# Reviewing a nanobody against a Marchantiales DM2 domain-containing protein

This site on a DM2 domain-containing protein from Marchantiales posed a mixed chemical problem. Lysines and an arginine lay among tryptophan, phenylalanine, leucine and methionine side chains, so a binder had to cover greasy surface while leaving charged groups either hydrated or paired. All structures and outcomes here were computed from a structural model and remain unverified by experiment.

Target sequence: MVLPAVKAAAAAAAKAAKKAAPKVPKAPGAVGSHGLTKAFTVSPALKKFVGTAEISRTETMKKLWAYIKDKNLQDPMAKREIVCDETLKQLFPEKERINFLEIPRLLSAHFPKKGQS

Starting nanobody (VHH): QVQLVESGGGLVQAGGSLRLSCAASRSSFKIIAMGWYRQAPGKQRELVADISNDGSTKYADSVKGRFTIARDNAKNTAYLQMNSLKPEDTAVYYCNAMVEDGYIYGLWGQGTQVTVSS

Predicted complex (target, then binder):
């Protein structure tokens, strides 16, 4: 898992084989909460969009893409591009268009920051 | 888990050719688009070529007429034919796939070095 300096999101990685050297006291799969599937209290804007105060990144992505498809917001000539409607502009205030690769980074503004107490 | 397996990079003289391949490791999901981005030292990652599942393509202006992207949907594999290579094409080339498996997300390959000597 080589995310380019993952500063905004916790990477959830399935560890197929464990080896002893690194002392990581994490029980794999104990709760199924590996950053991407763990629910967090989200921003008011995201709460309004998803309809709940707590949601995981994975469930947010599912709801977001269901919305994008329902409203036909993908550019048909460039499927990686999303044209933001007024609802999406509430989540992404300075964006008329976004590339789908930006979505995890843009959503991170609505989740608690990694490493905050 | 879904992985992208990249191959085809290396060292080549200016004017030469290389063919990059990128294969997705699972067939249980829909691949909406596949393509390559490249990053030279000290520069931002830039789109090189992309091909959607409907066959439409997009190229960076700097590679039009020299690079051709194609995909084999049965193998979940994309190919980038790079002809008339220039030293300016030297970069790490990263495969990226737009996949749908419950929701839509991006996958990155680990990258392959392409070096074009003058």

Numbering is sequential along each chain, with no antibody scheme applied. Each round tested swaps in the binder against the reference, meaning the best design up to that point.

## CDR1 and the target's basic loop

Round 1 made Ala33→Ser in CDR1, where alanine had only grazed target Arg80. The variant was a better predicted binder and became the reference. Serine hydrogen-bonded to Arg80 and lay against it, while a shift in pose brought framework Tyr37 onto target Leu101. The hydroxyl probably gave the arginine a polar partner with little added bulk.

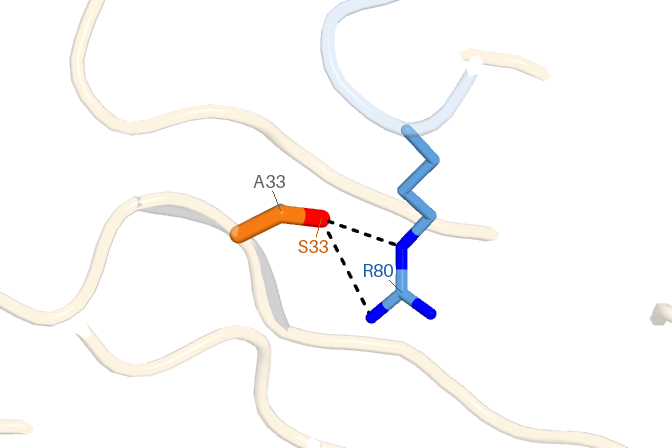
Ala33→Ser beside target Arg80, with the old side chain in gray, the new one in orange and the target in blue. Dashes in these pictures mark polar contacts in a single prediction; the discussion ignores those that don't recur across predictions.

## CDR2 and the aromatic residues of CDR3

Round 2 tried Asp54→Leu + Tyr103→Asp. In CDR2, Asp54 had formed a salt bridge with target Lys79; in CDR3, Tyr103 had rested on the target's helical residues Thr58, Met61, Lys62 and Trp65. The pair was predicted to bind far more weakly, and no reliable pose emerged. Losing the charge pair, the aromatic cover or both could have been responsible.

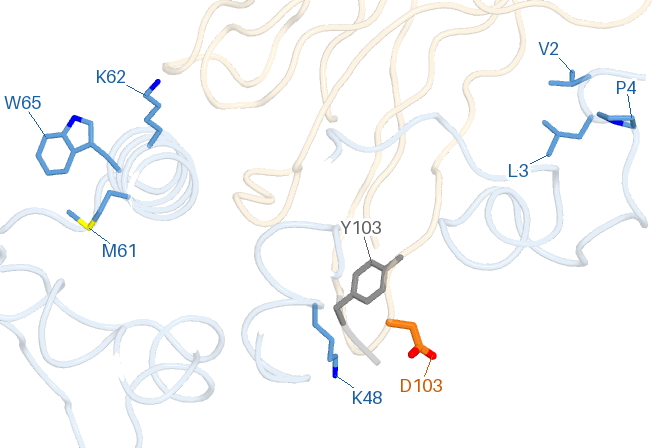
Tyr103→Asp, shown with target Met61, Lys62 and Trp65.

Round 3 replaced that same helix-covering tyrosine alone, with Tyr103→Leu. Predicted binding was essentially unchanged, and the reference kept tyrosine. Leucine retained target Thr58 and Lys62. The binder shifted, gaining contacts from Tyr37, Ser52 and Ser56 to target Asn99, Lys79 and Met77, respectively. However, its Met98 left target Lys79, and its Ile104 lost a backbone hydrogen bond to target Trp65. These gains and losses may have cancelled.

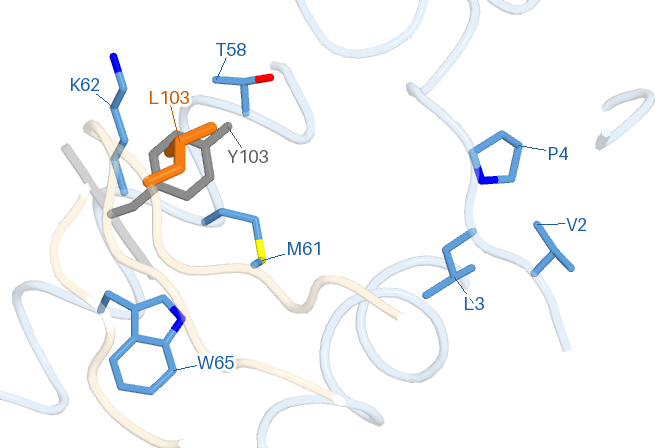
Tyr103→Leu near target Thr58, Met61, Lys62 and Trp65.

In round 4, Ser52→Gly + Tyr105→Phe altered a CDR2 residue that brushed target Lys79 and a CDR3 residue that brushed target Phe100. The result was a poorer predicted binder. Phe105 remained peripheral, Gly52 held no lasting contact, and in the shifted pose binder Asn53 lost its hydrogen bond to Lys79. Glycine may have loosened CDR2, although neither swap was tested alone.

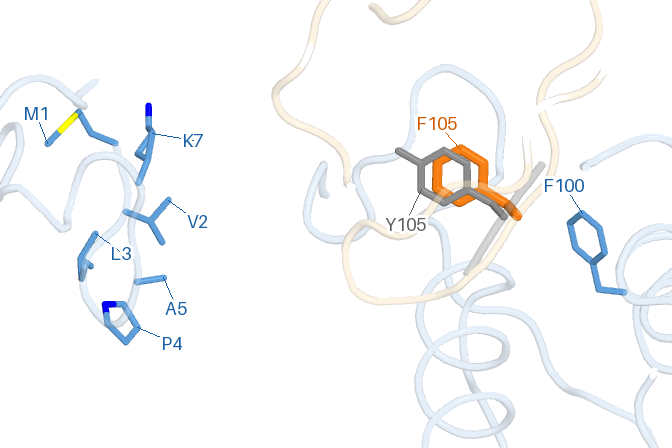
Tyr105→Phe with target Phe100 and the target's N-terminal residues.

## Around the target's arginine and hydrophobic patch

Round 5 introduced Gly35→Phe at a CDR1 position in faint contact with target Arg80. This design was predicted to bind much more weakly and could not be placed with confidence. A large ring probably did not fit where there had been no side chain.

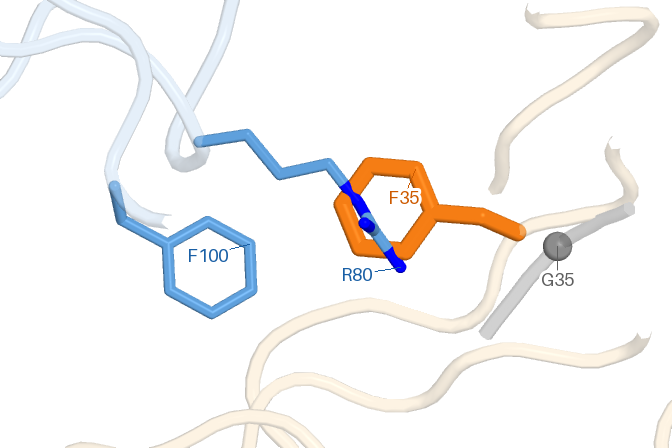
Gly35→Phe overlaid on the earlier pose, with target Arg80 and Phe100.

Round 6 combined Ser33→Ile + Ile104→Leu. Serine had hydrogen-bonded to target Arg80, while Ile104 in CDR3 had met target Trp65 through packing and a backbone hydrogen bond. A far poorer predicted binder resulted. Ile33 lay against target Lys79 and Arg80, Leu104 against target Trp65 and Phe100, and binder Glu100 reached Trp65 as the pose moved. Both original hydrogen bonds vanished, as did the backbone bond between binder Asn96 and Arg80. The new contacts apparently could not repay those losses, though the blame could not be divided between the swaps.

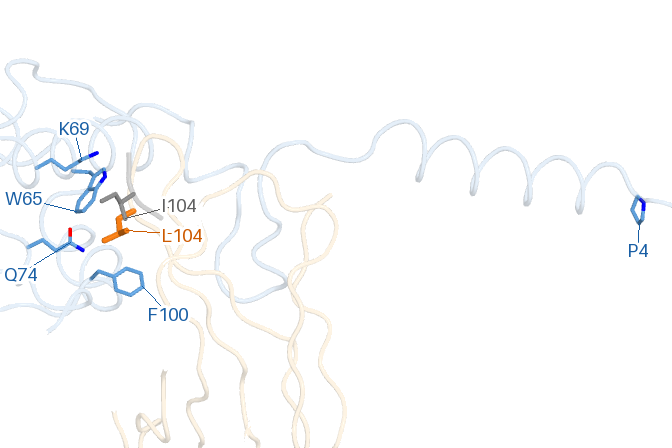
Ile104→Leu among target Trp65, Lys69, Gln74 and Phe100.

Gly106→Asp, in round 7, changed a CDR3 glycine that skimmed target Phe100 and Leu101. Predicted binding was far weaker, with no dependable pose. A carboxylate would be costly to bury beside those hydrophobic groups, and the loop may also have needed glycine's flexibility.

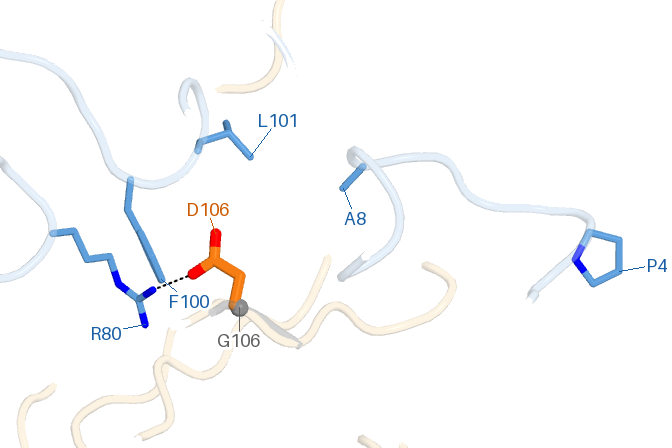
Gly106→Asp near target Arg80, Phe100 and Leu101.

Round 8 tested Asn96→Ile in CDR3. Asparagine had held target Arg80 through backbone and side-chain hydrogen bonds and leaned on target Leu101. The variant was a much poorer predicted binder, and its placement was uncertain. Isoleucine's branched, nonpolar side chain probably deprived the arginine of a partner.

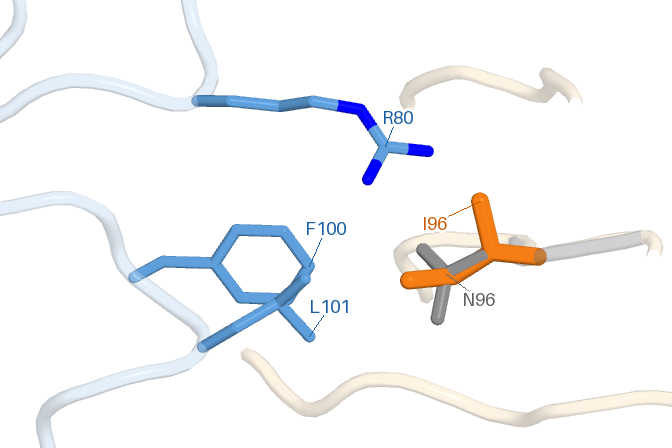
Asn96→Ile overlaid on the earlier pose, with target Arg80, Phe100 and Leu101.

## The helical face and the edge of CDR3

Round 9 paired Tyr103→Glu + Leu107→His. Tyrosine had covered target Thr58, Met61, Lys62 and Trp65, whereas Leu107 in CDR3 had no consistent target contact. The design was predicted to bind far more weakly and gave no trustworthy complex. As in round 2, an acid may have suited this largely nonpolar patch badly despite the nearby lysine, but the second swap clouded that reading.

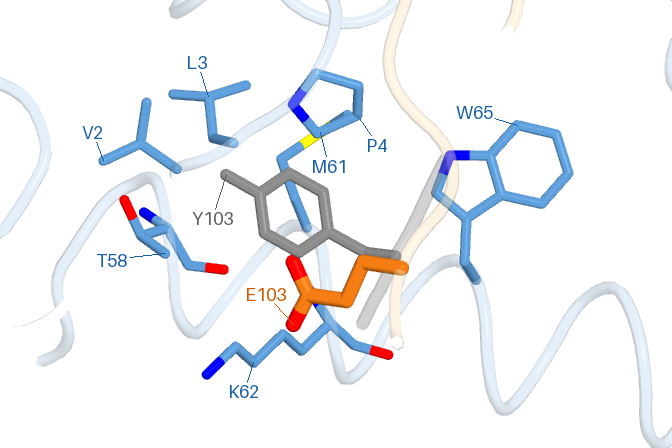
Tyr103→Glu overlaid on the earlier pose, with target Thr58, Met61, Lys62 and Trp65.

Round 10 made Ile32→Thr + Leu107→Glu, changing a CDR1 residue that rested on target Lys79 along with the same noncontacting leucine. This was a far poorer predicted binder, with no settled pose to inspect. Reduced packing on the lysine and a disturbed CDR3 conformation were both plausible causes.

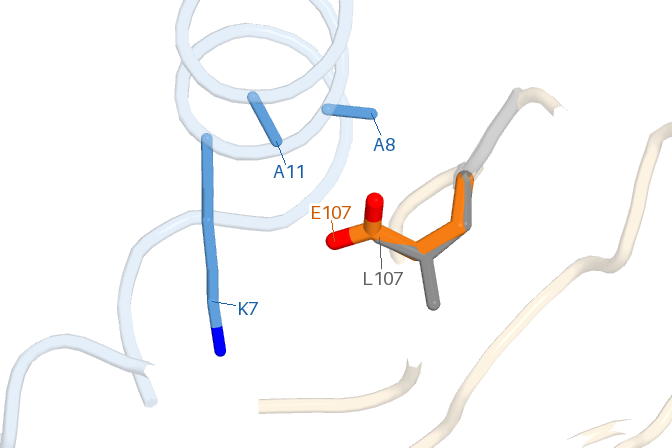
Leu107→Glu overlaid on the earlier pose, with target Lys7, Ala8 and Ala11.

In round 11, Ile104→Val shortened the residue that lay against target Trp65 and made a backbone hydrogen bond to it. The variant was predicted to bind more tightly, so Val104 joined Ser33 in the reference. Valine kept both interactions and, in an adjusted pose, also met target Phe100. Its smaller, still β-branched side chain may have seated the loop better. Reaching Phe100 was unlikely to be the whole explanation, since leucine had done that too.

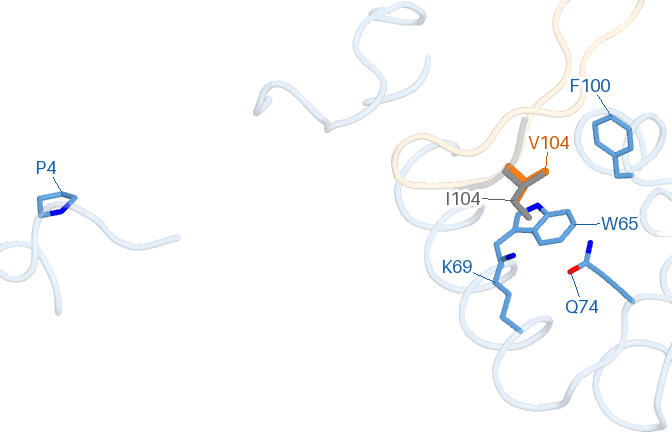
Ile104→Val among target Trp65, Lys69, Gln74 and Phe100.

Round 12 tried Tyr103→Trp, where tyrosine now contacted target Thr58, Met61 and Lys62. The larger ring made a much poorer predicted binder. Tryptophan touched the same residues, so the contacts did not explain the drop.

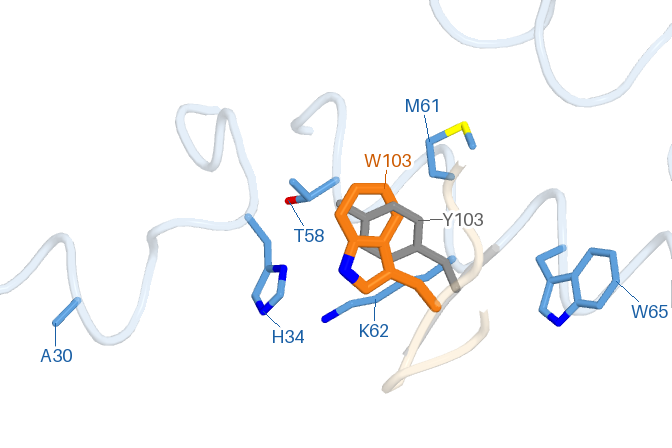
Tyr103→Trp with target Thr58, Met61, Lys62 and Trp65.

## The basic loop and its polar surroundings

Round 13 applied Ser33→Leu to the serine that hydrogen-bonded to target Arg80. The design was predicted to bind far more weakly. Leucine pressed against the arginine without that bond, and the pose moved. Binder Ile32 and Asn53 lost their hold on target Lys79, and binder Asn96 lost its backbone bond to Arg80. Together with round 6, this suggested that hydrophobic bulk here disrupted the neighbouring polar network.

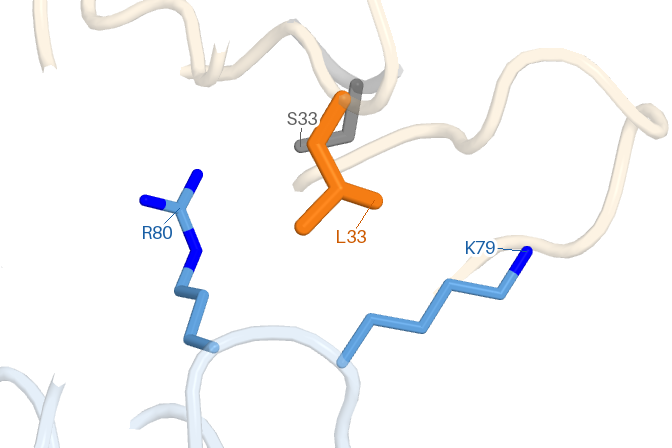
Ser33→Leu with target Lys79 and Arg80, the old binder overlaid on the new pose.

Round 14 brought Ile32→Gln + Gly102→Gln. Isoleucine had leaned on target Lys79, and the CDR3 glycine had scarcely reached target Lys62. This was a better predicted binder, and both swaps entered the reference. With the pose shifted, Gln32 hydrogen-bonded to target Gln74, while Gln102 lay along Lys62 and hydrogen-bonded to it. Long, neutral amides seemed suited to these polar partners, although neither swap could be credited separately.

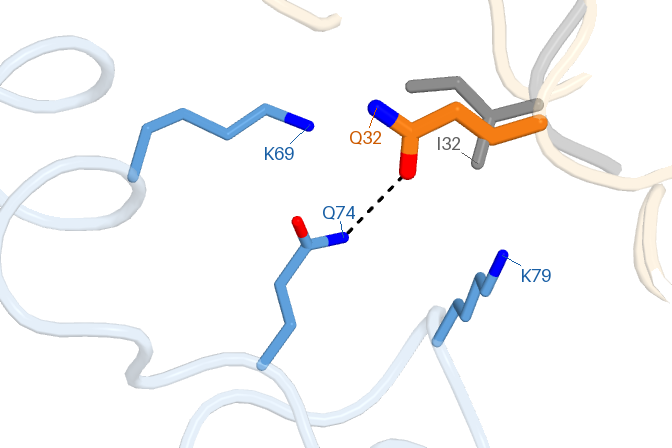
Ile32→Gln near target Lys69, Gln74 and Lys79.

Ser28→Thr, in round 15, altered a CDR1 residue with no persistent target contact. Predicted binding stayed about level, and the swap was not kept. Although the pose moved, threonine found no steady partner either, probably because the position lay outside the interface.

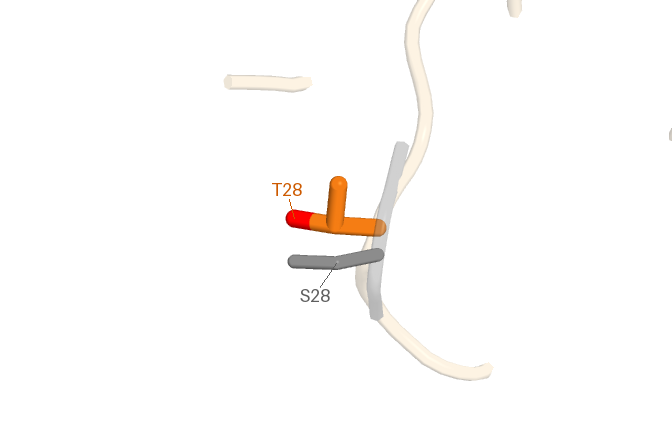
Ser28→Thr, with no target residue close enough to be drawn.

Round 16 made Asp50→Ser in CDR2. Aspartate had sat against target Arg80 and, in the starting design, had also formed a salt bridge with it. The variant was predicted to bind much more weakly and lacked a credible pose. Removing negative charge beside the arginine was the likely cause.

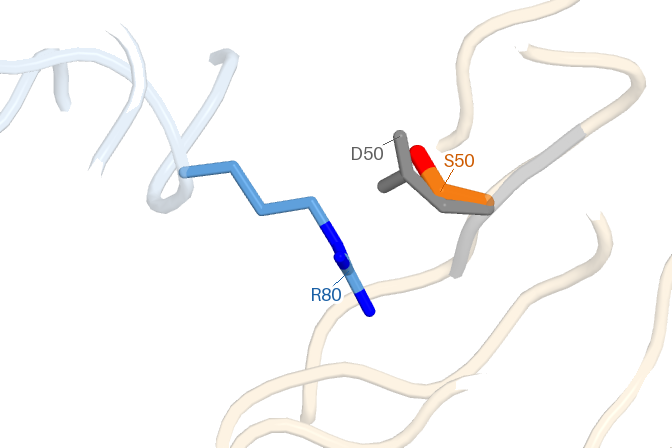
Asp50→Ser overlaid on the earlier pose, with target Arg80.

## The whole interface

The best design carried Ile32→Gln + Ala33→Ser + Gly102→Gln + Ile104→Val. It was a far better predicted binder than the starting nanobody, with a confidently modelled interface.

Final sequence: QVQLVESGGGLVQAGGSLRLSCAASRSSFKIQSMGWYRQAPGKQRELVADISNDGSTKYADSVKGRFTIARDNAKNTAYLQMNSLKPEDTAVYYCNAMVEDQYVYGLWGQGTQVTVSS

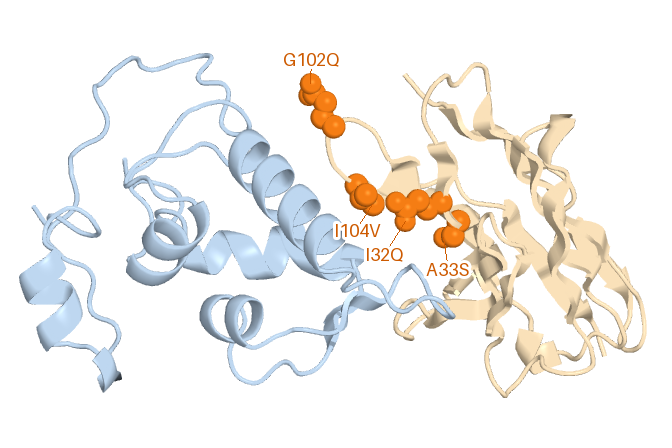
The final complex, with the target in pale blue, the binder in pale orange and the changed side chains as orange spheres.

The predictions favored a compact polar setting for target Arg80, built from binder Ser33, Asp50 and Asn96, with Gly35 leaving room. Binder Ser52, Asn53 and Met98 held the adjacent target Lys79. Target Trp65, Phe100 and Leu101 took nonpolar cover, from compact Val104 and from Met98, Tyr37 and Trp108. On the helical face, tyrosine or leucine served at binder position 103. Glutamines at 32 and 102 were favored as a pair, alongside the salt bridge from binder Glu100 to target Lys69.

The predictions argued against hydrophobic bulk at binder positions 33, 35 and 96, tryptophan at 103, and loss of the acid at 50. Despite the site's positive charge, they also disfavored new acids in CDR3, clearly at 106 and less certainly at 103 and 107, where other swaps accompanied them.